Interviewer: The target is the BRCT domain of DNA ligase from Treponema pallidum.

Target sequence: QAESPLRGKSFCFSGSLRNGDRATIHRIRALGGVVRTSVTRDLSYLIFESLSQPYRTAQKLKKEQGVALEIISEDEFCRLLDQASASCTHTGET

Starting minibinder: SRMVKRYKNLARKAKKEFPGYSDTLISGVTAAVLFMNGLMPPQQAEAAAEEAADEMMKVSDAEMDRMARFLKRLIQ

The predicted pose of the binder on its target:
């Protein structure tokens, strides 16, 4: 529970997210998660920041293939990271 | 409800501003923008955006951004 709260979770951002820069990517990775540059059938989360191509691809996959992918808002993403950080026993940067 | 009235009013304004797109696309984009700004429940927004998904795939990033910025300005 405390070792890698985002283990097995992959994230893709729907736009040129400034929060999706180095700091945010490092935080996801520090919590055991993976950041992807494209939306595929096995993606866990699409972070909805804009209506760019990744968002539209995610909606089409959900419509046509019934994948487990979740499209989440920026607020939901922030809460997810905060919850993961609070559950983490890692010392240092959180 | 007030959210439904706001959604329909914004969709109507977006349709007038972007007349080359279908009602389905405009409604989906409007719902997605409201969801992005915390003004529409995820389930309702996903249904409208999912219905528009095929048409959204045919629209460029630039045009989607133009519609989103227009709607966001009307929100705040």
């Amino acid at each position: 529970q405390a070792e890698s709260p985002l283990r097995g979770k992959s994230f893709c951002f729907s736009g040129s997210l400034r929060n999706g820069d180095r700091a945010t990517i490092h935080r996801i990775r520090a919590l055991g998660g993976v950041v992807r540059t494209s939306v595929t059938r096995d993606l866990s989360y699409l972070i909805f920041e804009s209506l760019s191509q990744p968002y539209r691809t995610a909606q089409k996959l959900k419509k046509e293939q019934g994948v487990a992918l979740e499209i989440i808002s920026e607020d939901e993403f922030c809460r997810l990271l905060d919850q993961a950080s609070a559950s983490c026993t890692h010392t240092g940067e959180t | 409800s007030r959210m439904v009235k706001r959604y329909k009013n914004l969709a109507r304004k977006a349709k007038k501003e972007f007349p080359g797109y279908s009602d389905t696309l405009i409604s989906g984009v409007t719902a997605a923008v409201l969801f992005m700004n915390g003004l529409m429940p995820p389930q309702q927004a996903e249904a409208a955006a999912e219905e528009a998904a095929d048409e959204m795939m045919k629209v460029s990033d630039a045009e989607m951004d133009r519609m989103a910025r227009f709607l966001k300005r009307l929100i705040q």

Designer: All structures and binding effects here are computed predictions that experiments would have to confirm.

Interviewer: The first trial is V29H, at a helix 2 valine that only grazes the target's L51. What happens?

Designer: It ranks worse, so valine stays. Histidine sits more fully against L51, but the binder's M36 loses contact with target E49. A polar ring may be a poor partner for that leucine.

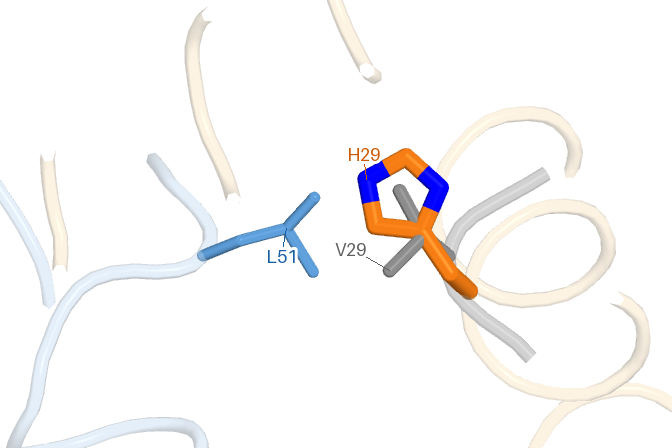
V29H beside target L51, with the old side chain gray, the new one orange and the target's residues blue. Dashes in these pictures mark polar contacts in a single prediction; the description keeps to bonds found in a majority of the models.

Interviewer: The binder's A32 rests against target F48 and Y55. What about A32S?

Designer: The ranking hardly moves, and alanine remains. Serine hydrogen-bonds to Y55 and trades contact with F48 for target L51. The new bond may only repay the cost of taking a hydroxyl out of water.

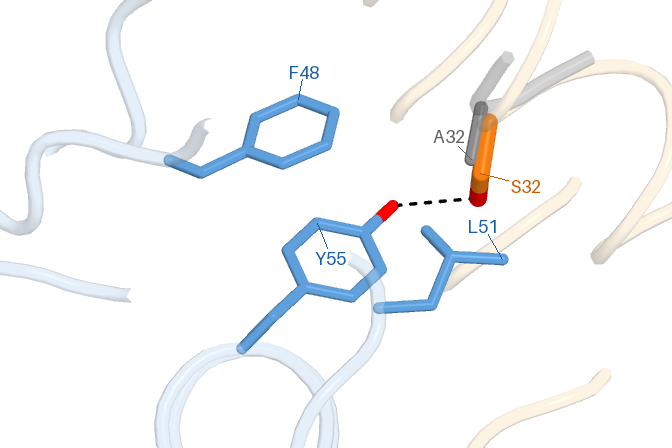
A32S with target F48, L51 and Y55.

Interviewer: In helix 3, A53 lies against target Q59 and K60. How does A53R fare?

Designer: It is far inferior by the score and is dropped. No reliable bound arrangement emerges, so I can only infer that a long, positive side chain fits badly so close to a lysine-rich target helix.

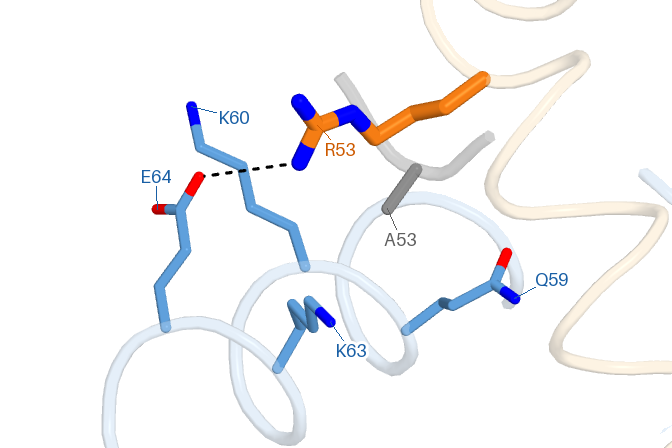
A53R with target Q59, K60, K63 and E64.

Interviewer: And E51L, where the binder's glutamate just brushes target K63?

Designer: It ranks about the same and is not kept. Leucine makes no lasting contact with the target, suggesting that this position contributes little.

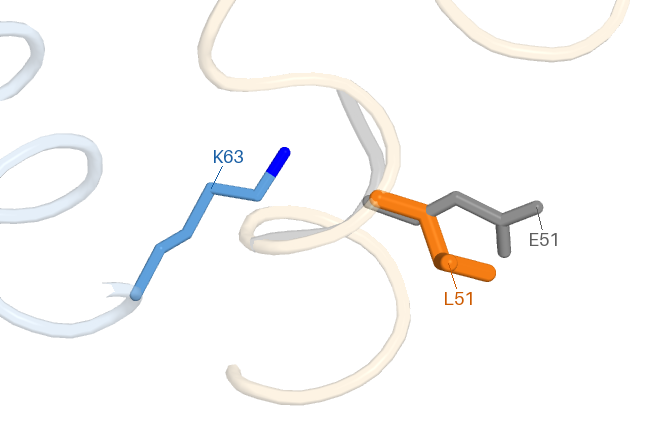
E51L near target K63.

Interviewer: G38, in a binder loop, has no consistent partner on the target. What does G38N do?

Designer: It ranks better and becomes the working design. Asparagine hydrogen-bonds to target D75, while the binder's E50 gains contact with target K62. Having a side chain here probably extends the interface to a spot glycine cannot reach.

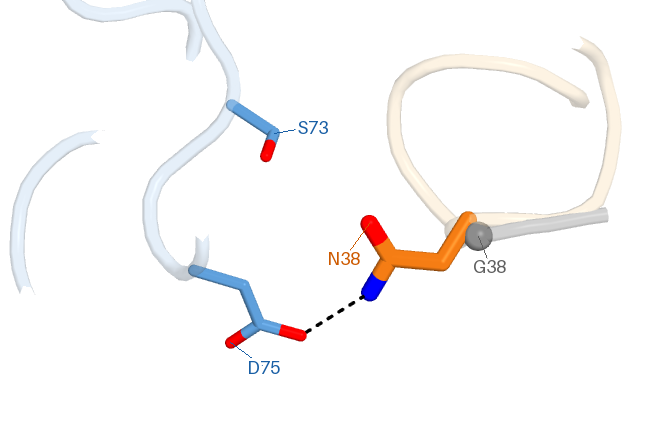
G38N with target S73 and D75.

Interviewer: The binder's F35 leans on target F48, I72 and S73. How does F35K compare?

Designer: Lysine is superior by the score and joins N38 in the working design. It still touches F48 and adds a hydrogen bond to the backbone of target I71. Its carbon chain likely replaces some of the ring's packing, while its amine reaches a polar partner.

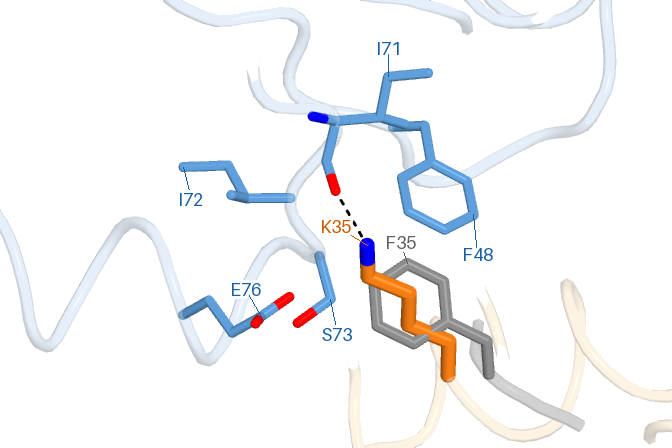
F35K with target F48, I71, I72, S73 and E76.

Interviewer: Next door, M36 contacts target F48, E49, S50 and L51. What comes of M36E?

Designer: It ranks far worse, so methionine stays. The binder can no longer be placed with confidence. Plausibly, glutamate gives up nonpolar packing while bringing a negative charge close to E49.

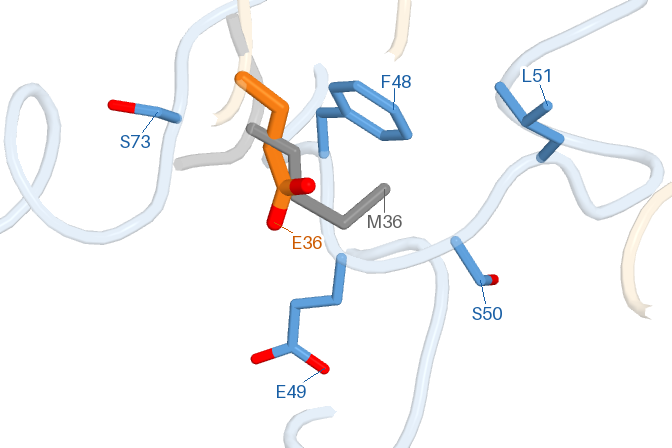
M36E with target F48, E49, S50 and L51.

Interviewer: The binder's E50 touches target K62 and K63, with hydrogen bonds involving backbone atoms to Q59 and K63. What about E50V?

Designer: The two designs are about level, and glutamate is retained. Valine keeps only the contact with K63, so those hydrogen bonds appear to add little.

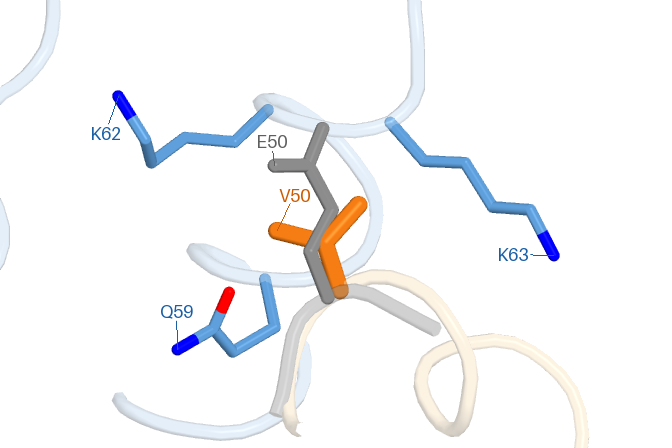
E50V with target Q59, K62 and K63.

Interviewer: In the working design, A53 sits against target Q59 and K63. How does A53L do?

Designer: By the score it is far inferior, and alanine stays. Leucine touches both residues and target K60, but the binder's E50 loses its hydrogen bonds and its A32 loses target Y55. Taken with the arginine result, this suggests that bulk here disturbs how the helices sit together.

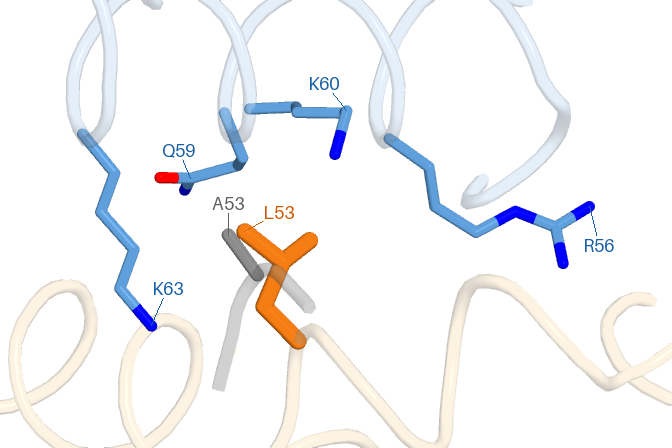
A53L with target R56, Q59, K60 and K63.

Interviewer: Back to the binder's M36, lying along target F48 through L51. What does M36R give?

Designer: Essentially a tie, which leaves methionine in place. Arginine packs against F48 and E49, forms a salt bridge with E49 and hydrogen-bonds to its backbone. These bonds may offset the lost S50 and L51 contacts, a compensation glutamate cannot offer.

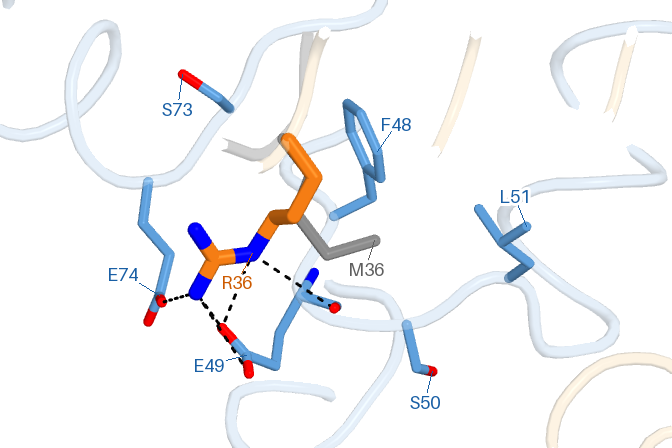
M36R with target F48, E49, S50 and L51.

Interviewer: The binder's K35 touches target F48 and bonds to the I71 backbone. And K35R?

Designer: This mutation ranks better and is carried forward. Arginine preserves both interactions and adds a salt bridge to target E76, which the binder's P42 now also touches. Its longer reach and broad charged tip probably let it serve both polar partners at once.

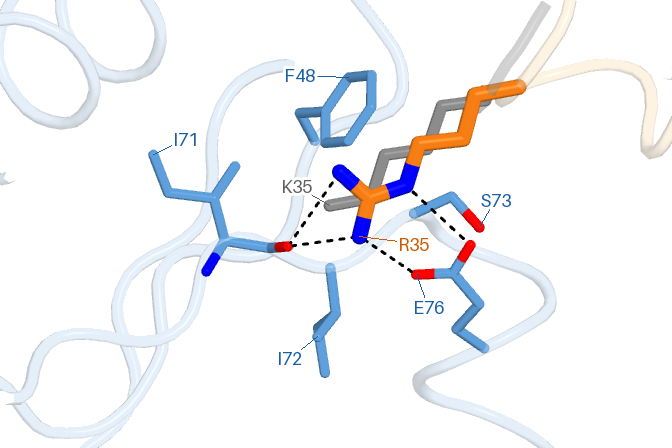
K35R with target F48, I71, I72, S73 and E76.

Interviewer: What about E51V, at the binder glutamate that skims target K63?

Designer: There is no real change in rank, so the working design stands. Valine also just skims K63. As with leucine, the position seems too peripheral to matter much.

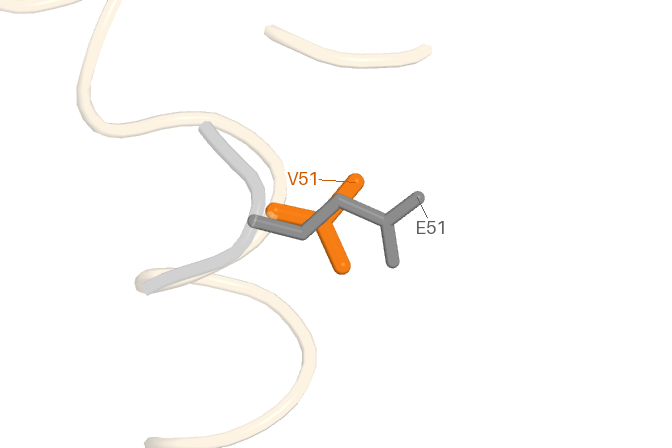
E51V, with no target residue close enough to be drawn.

Interviewer: The binder's N38 touches target D75 and hydrogen-bonds to it. How does N38T compare?

Designer: It comes out about even, and asparagine is kept. Threonine rests against D75 without the hydrogen bond, so the advantage over glycine may not depend on that particular bond.

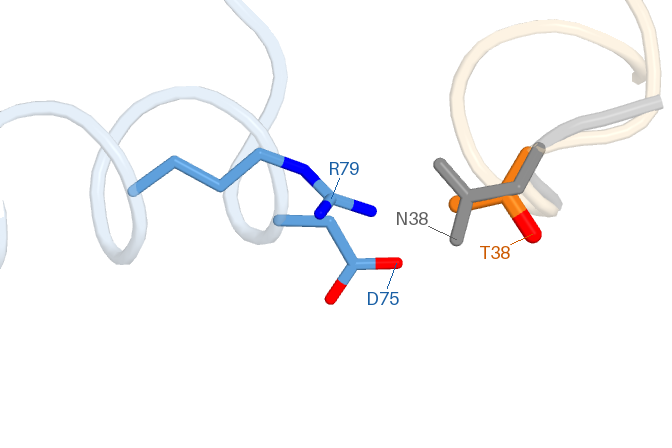
N38T with target D75 and R79.

Interviewer: P42, in the binder's helix 3, contacts target E76. What happens with P42W?

Designer: Tryptophan is inferior by the score and is set aside. Despite its size, it hardly reaches E76. Compact, rigid proline may fit better or help shape the start of the helix, though the contacts do not settle this.

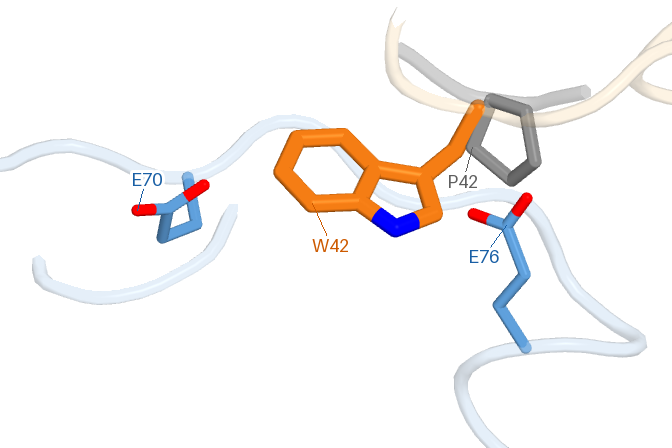
P42W with target E70 and E76.

Interviewer: In helix 4, M64 nestles against target L51 and R56. What does M64K do?

Designer: It ranks far worse, and methionine remains. Lysine still touches L51 and bonds to its backbone, but places a positive charge beside R56. Repulsion is the likely cost, and the hydrogen bonds from binder N38 to target D75 and binder E46 to target Q59 also disappear.

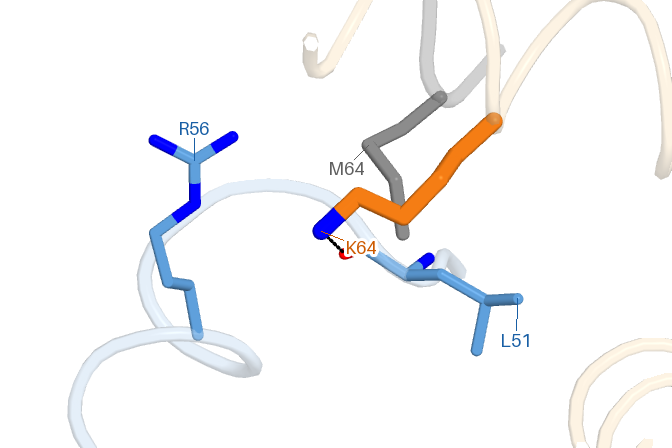
M64K with target L51 and R56.

Interviewer: The binder's R35 engages target F48, the I71 backbone and E76. How does R35Y fare?

Designer: It is inferior by the score, so arginine stays. Tyrosine lies against target F48, I72 and S73 and bonds to the S73 backbone, but gives up the I71 bond and the E76 salt bridge. This site seems to prefer a flexible, positive side chain to an aromatic ring.

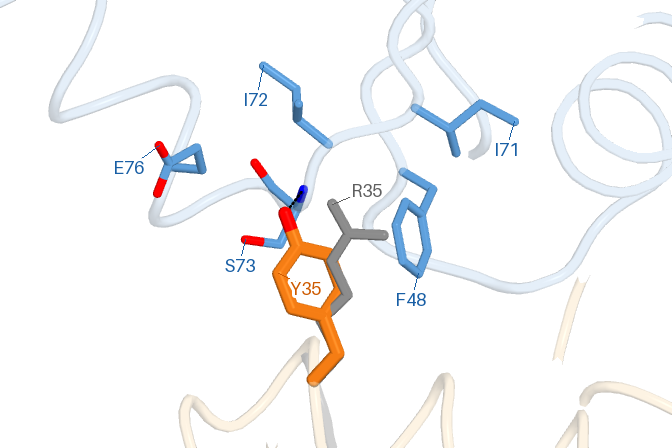
R35Y with target F48, I71, I72, S73 and E76.

Interviewer: Which design is best overall?

Designer: The one carrying F35R+G38N. It ranks far better than the start, and its interface is predicted with confidence.

Final sequence: SRMVKRYKNLARKAKKEFPGYSDTLISGVTAAVLRMNNLMPPQQAEAAAEEAADEMMKVSDAEMDRMARFLKRLIQ

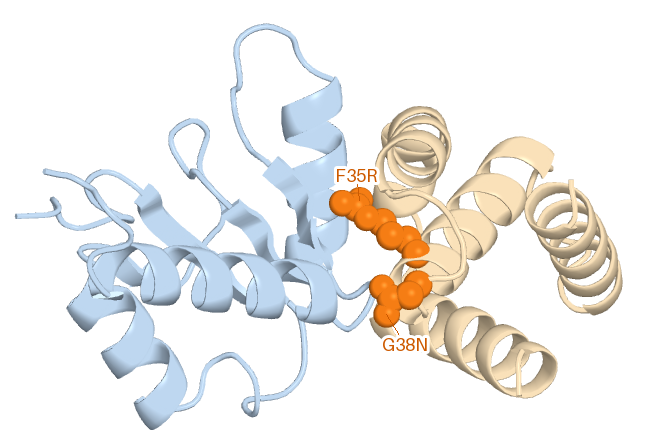
The whole final complex, with the target pale blue, the binder pale orange and the F35R+G38N side chains as orange spheres.

Interviewer: What does this target want from a binder?

Designer: The predictions favor arginine at binder position 35, spanning target F48, I71 and E76, and asparagine or threonine at 38, against target D75. They favor small alanine at 53, methionine at 64 against target L51 and R56, and methionine or arginine at 36, beside target F48 and E49. The modelled interface also includes salt bridges from binder D54 to target K60 and K63 and from binder D61 to target R56, although no trial changes those positions.

Binder positions 32, 50 and 51 tolerate the mutations tried, without gain. The largest predicted penalties come from bulk at 53, negative charge at 36 and positive charge at 64. Histidine at 29, an aromatic ring at 35 and tryptophan at 42 are also disfavored.